Reading a nanobody interface on an ABM domain

The binder covers a mostly helical surface of an ABM domain-containing protein from Mycoplasmopsis, where hydrophobic and aromatic side chains lie among glutamates and lysines. It is a nanobody of 120 residues, with three binding loops, CDR1 to CDR3, on a framework. All structures and binding effects here are computed, and none is measured.

Target: MIYAIFRKVKIKLESKSIFEKTVSLWIDEVKKEEYNLSFDGYWVNDNTFIFMERWSTLEKYKKFAKKEEVILQWKSLAKYFSEEIKTYEGNTIC

Starting nanobody: QVQLQESGGGLVQPGGSLRLSCAASGSIFSLGFMGWYRQTPGNQRELVATIWGENVTAYADSLKGRFTISRENAENTVYLQMNSLKPEDTAIYYCKYRPSNAPKGGEDYWGQGTQVTVSS

Numbering runs sequentially along each chain, without an antibody scheme. Mutations are always in the binder, and each candidate is built on and compared with the working design, the best so far.

We begin with G53M in CDR2, which looks like a downgrade in silico. The glycine only grazes target L25, and with methionine the complex cannot be modelled with confidence. The turn may need glycine's flexibility or lack room for a side chain.

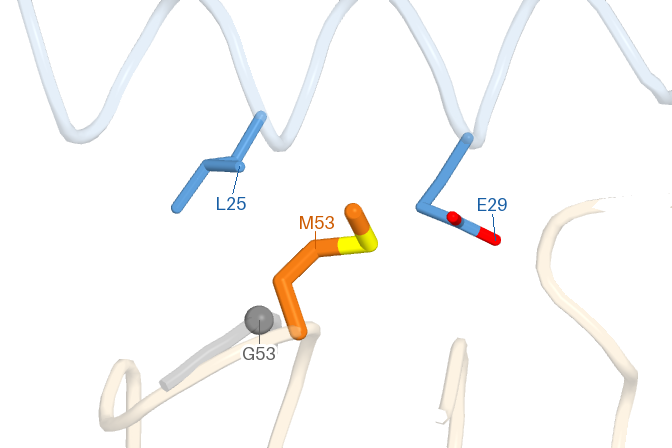
G53M near target L25 and E29, with the old side chain gray, the new one orange and target residues blue. Each close-up shows one of several predicted models, with close polar atoms joined by dashes; a bond that most other predictions lack is treated as absent in the text.

From what the model says, Y59H in CDR2 likely leaves binding about the same. Either ring just brushes target L72. Elsewhere, binder F33 and T57 gain contacts while binder L47 loses a backbone hydrogen bond to target E68, perhaps an even trade. Tyrosine stays.

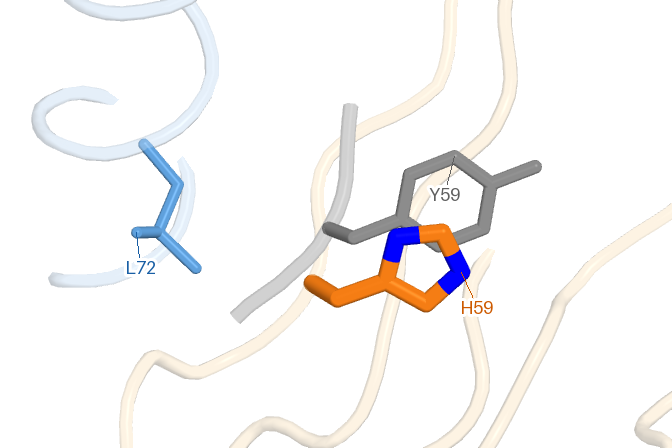
Y59H beside target L72.

For G32Y+K104H, in CDR1 and CDR3, predicted affinity is lower. Binder G32 hardly meets the target, but K104 lies along target K32, E33 and E34 and hydrogen bonds to the backbone of K31, E33 and N36. The candidate has no reliable placement. Histidine may lack lysine's reach, though the tyrosine could equally be responsible.

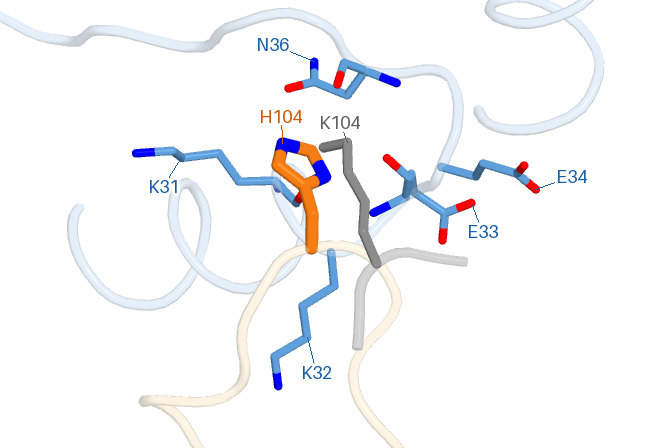
K104H with target K31, K32, E33, E34 and N36.

The G105P candidate, altered in CDR3, is expected to gain a great deal of affinity. Glycine makes a backbone hydrogen bond with target K32, whereas proline merely skims E34. The binder resettles, bringing its T50 against target E69 and its W52 against F64 and E69, while giving up contacts with T22, E68 and Q73. Proline restricts the backbone, so a stiffer loop may favor this new seating. This becomes the working design.

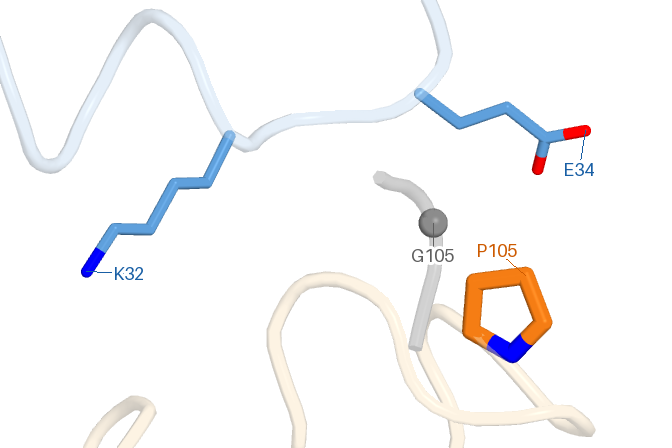
G105P near target K32 and E34.

Checked in silico, N101D in CDR3 looks like a large downgrade. Asparagine lightly touches target K32, so aspartate might seem a natural partner, yet no dependable complex emerges. The contacts do not explain this, though nearby target glutamates may repel the charge.

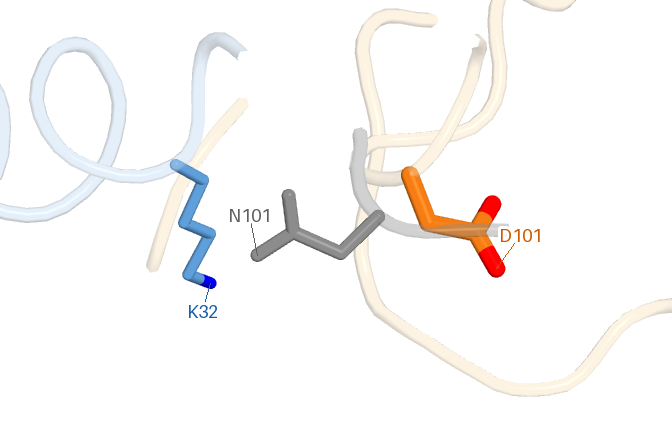
N101D near target K32, with the variant laid onto the earlier pose.

The model says V56S in CDR2 likely weakens binding greatly. Valine rests against target L25, W26 and Q73, and with serine the docking becomes uncertain. A small hydroxyl side chain is probably poor cover for this largely nonpolar patch.

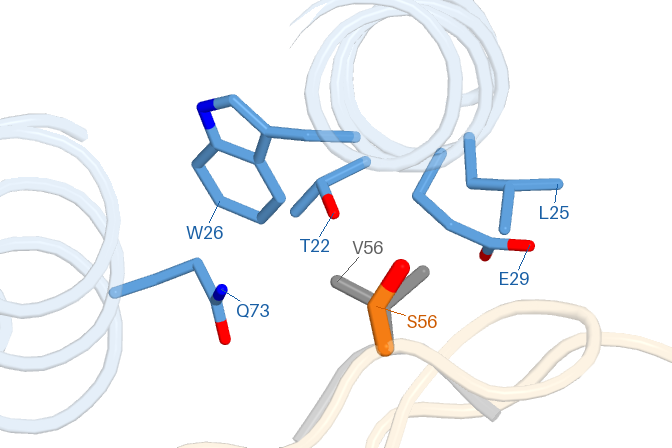
V56S laid onto the earlier pose, with target T22, L25, W26, E29 and Q73.

Predicted affinity for G32Y+P105L, in CDR1 and CDR3, is far lower. Binder G32 has no consistent partner, P105 only skims target E34, and the candidate finds no convincing fit. Losing proline's constraint could matter, but the tyrosine prevents a clean attribution.

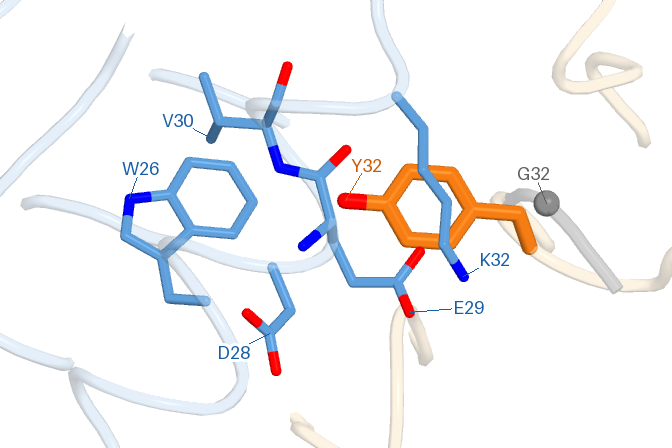
G32Y laid onto the earlier pose, with target W26, D28, E29, V30 and K32.

F33V+N101D, again in CDR1 and CDR3, is expected to lose much affinity. It replaces a ring lying against target E69 and the asparagine near target K32, leaving the complex ill defined. N101D does comparable damage alone, so we learn little about valine.

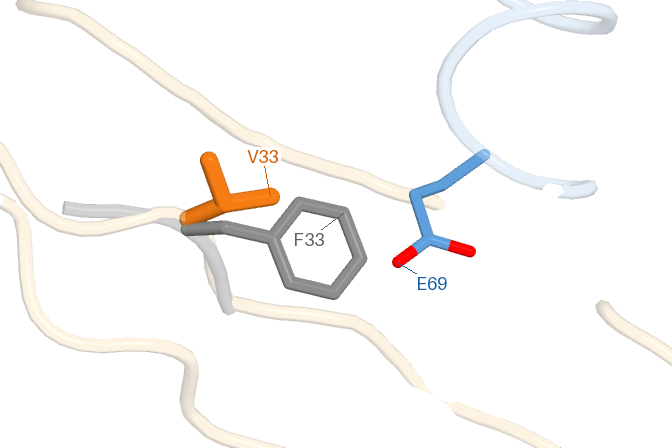
F33V near target E69, with the variant laid onto the earlier pose.

In silico, the CDR2 pair T50V+W52L looks like a severe downgrade. Threonine contacts target E69, while tryptophan spans W26, E29, F64, E69 and V70. The candidate cannot be placed reliably. Leucine probably covers too little of that surface, although the lost threonine hydroxyl may contribute.

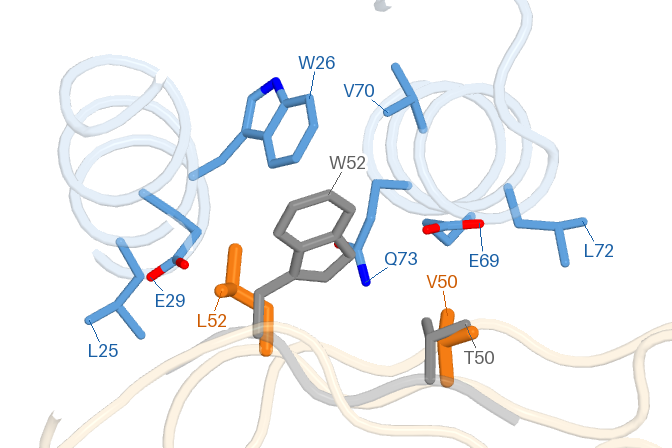
T50V+W52L with target L25, W26, E29, E69, V70, L72 and Q73.

According to the model, S100L in CDR3 likely diminishes binding sharply. Serine sits against target K32, and leucine leaves the binding mode unresolved. A bulky nonpolar group may not fit this charged edge.

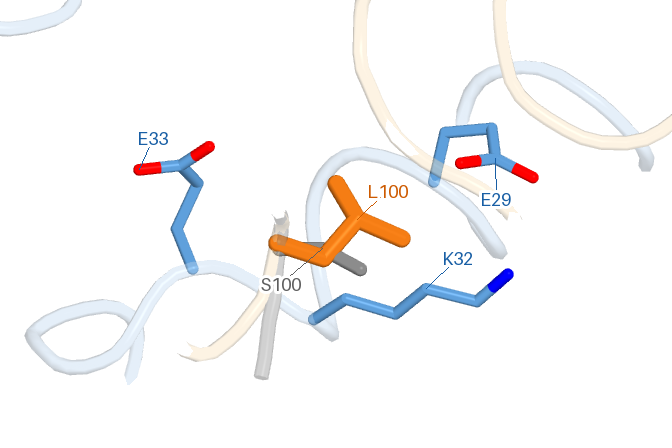
S100L laid onto the earlier pose, with target E29, K32 and E33.

With G32M in CDR1, computed affinity is much lower. Neither residue keeps a contact with the target, yet the binder moves. Its F33 and T50 leave target E69, and its W52 trades E29 for T22, Q73 and S76. The effect seems indirect, perhaps through the shape of the loop.

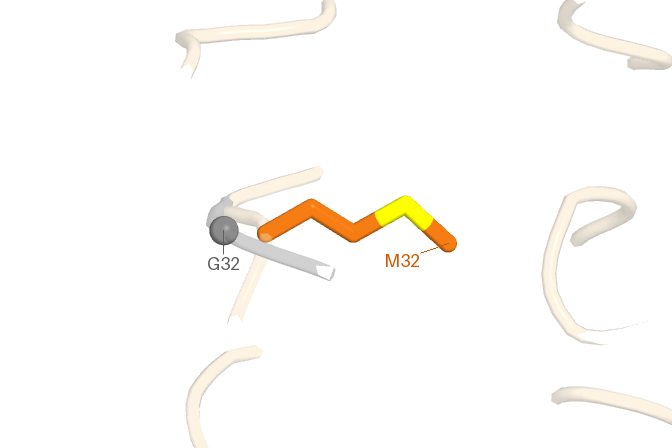
G32M with the old binder laid onto the new pose, and no target residue close enough to draw.

The CDR2 candidate Y59D is predicted to lose affinity. In place of tyrosine's slight touch on target L72, aspartate makes a backbone hydrogen bond to K75. However, the binder slides, parting its F33 and T50 from target E69 and its W52 from E29. New hydrogen bonds apparently do not repay the lost packing.

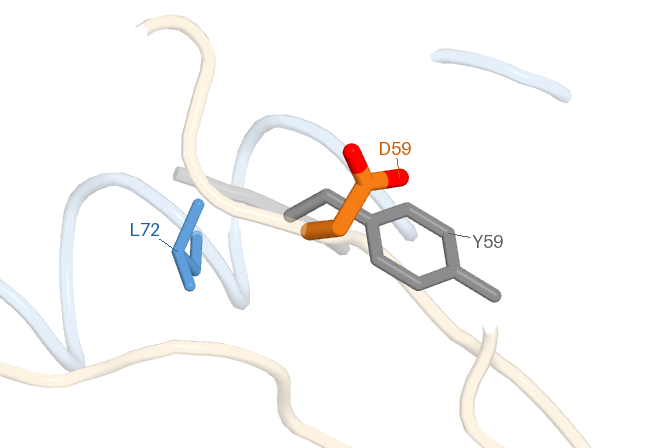
Y59D near target L72, with the old binder laid onto the new pose.

Checked computationally, A58M in CDR2 looks like a major downgrade. Alanine fits against target L72 and Q73, while methionine yields no trustworthy complex. The methyl group probably fills the available space already.

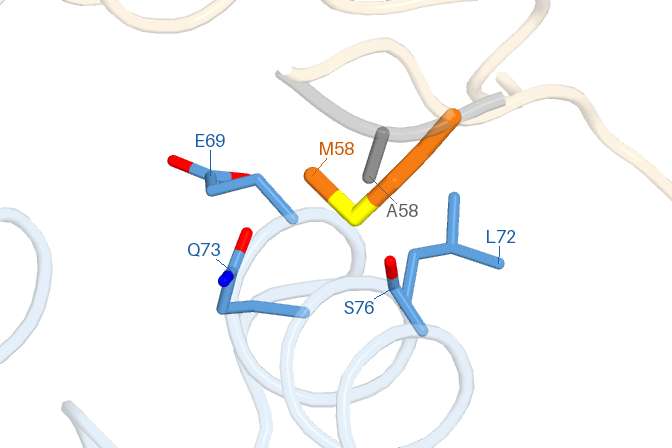
A58M with target E69, L72, Q73 and S76.

From what the model says, W52H in CDR2 likely reduces binding heavily. Tryptophan reaches target W26, F64 and V70 as well as E29 and E69, and with histidine no clear docking remains. This single mutation suggests that a smaller, more polar ring cannot replace the broad indole.

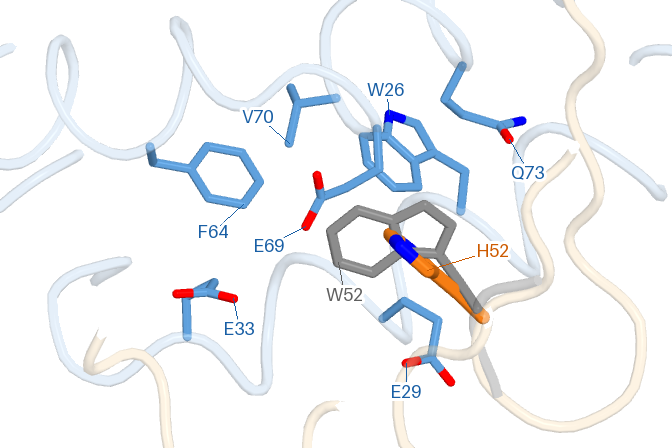
W52H with target W26, E29, E33, F64, E69, V70 and Q73.

For T57S+S100D, in CDR2 and CDR3, modelled affinity is far lower. Threonine grazes target Q73 and S76, serine meets K32, and the candidate's placement is uncertain. Aspartate could be repelled by target E33, but the two mutations cannot be separated.

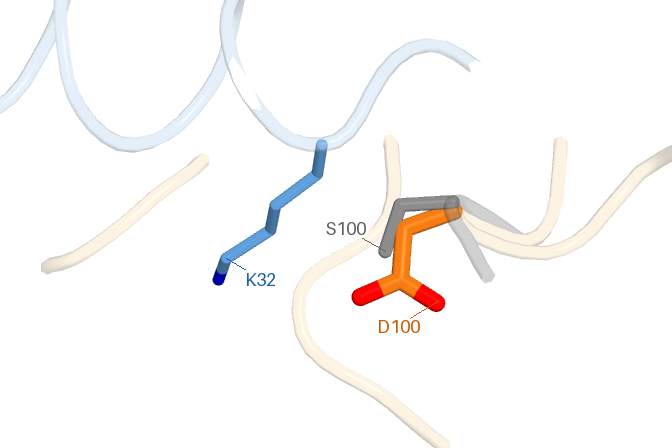
S100D near target K32, with the variant laid onto the earlier pose.

G32L in CDR1 is expected to cost a great deal of affinity. Leucine brushes target L25 where glycine has no lasting contact, but the binder moves much as with methionine, and its F33 and T50 again leave target E69. Every substitution tried here adds bulk and removes glycine's backbone freedom, and either could be the cause.

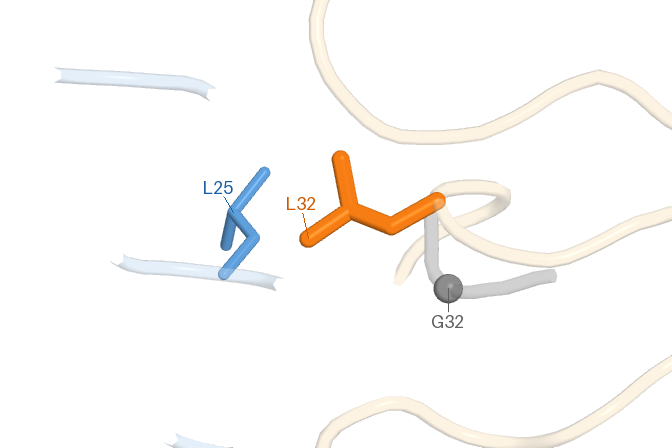
G32L near target L25, with the old binder laid onto the new pose.

In silico, V56L in CDR2 looks like an upgrade. Leucine meets the same target residues as valine, L25, W26 and Q73. Together with the serine result, this suggests that the patch rewards fuller hydrophobic coverage. The working design now carries G105P+V56L.

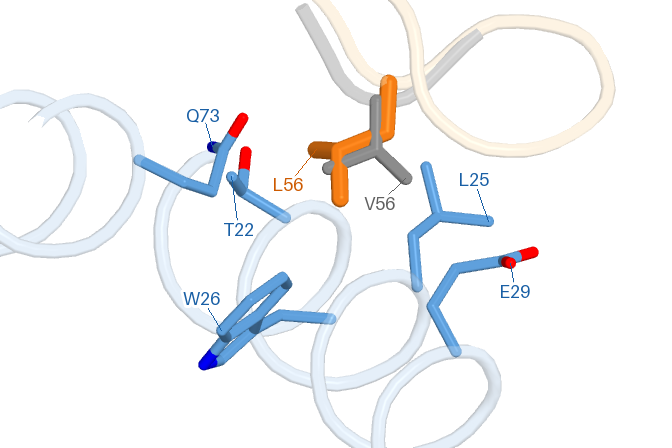
V56L with target T22, L25, W26, E29 and Q73.

The model says L31G+F33P in CDR1 likely enhances binding. Leucine has no regular partner, whereas glycine just reaches target K32, and proline keeps the contact phenylalanine makes with E69. Binder W52 and T57 gain packing and a backbone hydrogen bond, respectively, with target Q73, and binder K96 settles against E69. A reshaped loop may allow closer seating, but neither mutation can take the credit alone. Both are kept.

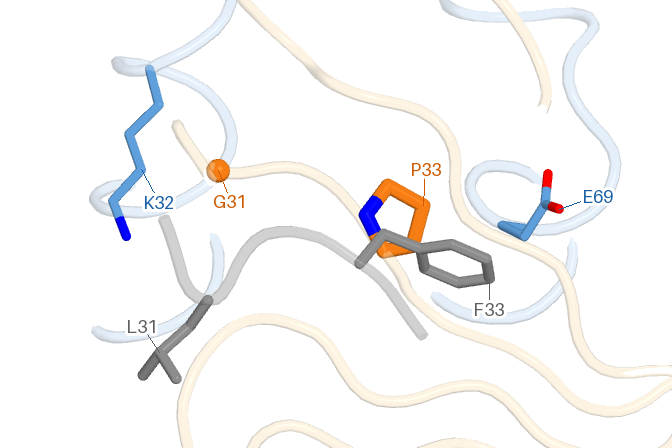
L31G+F33P with target K32 and E69.

The best design overall is therefore L31G+F33P+V56L+G105P. It has a confidently modelled interface and is predicted to bind far better than the starting nanobody.

Final nanobody: QVQLQESGGGLVQPGGSLRLSCAASGSIFSGGPMGWYRQTPGNQRELVATIWGENLTAYADSLKGRFTISRENAENTVYLQMNSLKPEDTAIYYCKYRPSNAPKPGEDYWGQGTQVTVSS

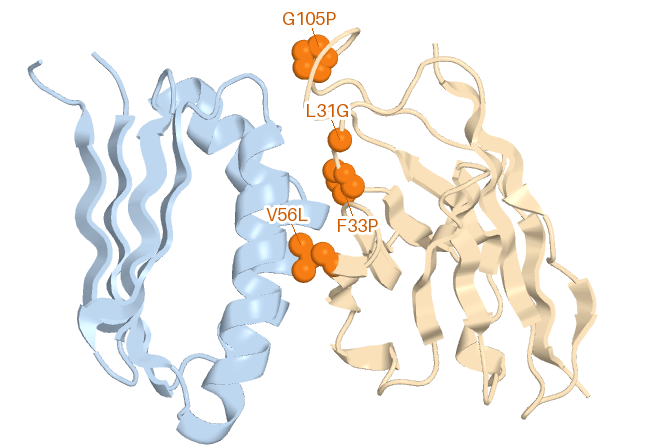
The final complex, with the target pale blue, the binder pale orange and side chains that differ from the start as orange spheres.

The predictions favor an interface centered on CDR2. Binder position 52 wants a broad aromatic, tryptophan, across target W26, F64 and V70. Position 56 wants a hydrophobic side chain against L25 and W26, with leucine preferred, and position 58 a small one against L72 and Q73.

Target E69 is the other focus. Binder P33, L47, T50 and W52 surround it, Y37 hydrogen bonds to it, and K96 supplies a salt bridge. At the rim, binder D61 pairs with target K75 and K79, and binder R98 with target E33, although these charge pairs are never tested by mutation.

In the loops, the predictions favor proline at 105, the combination of G31 and P33, and keeping glycine at 32 and 53 and small neutral polar residues at 100 and 101. They disfavor added bulk at 32, 53, 58 and 100, aspartate at 59 or 101, and smaller, more polar side chains at 52 or 56.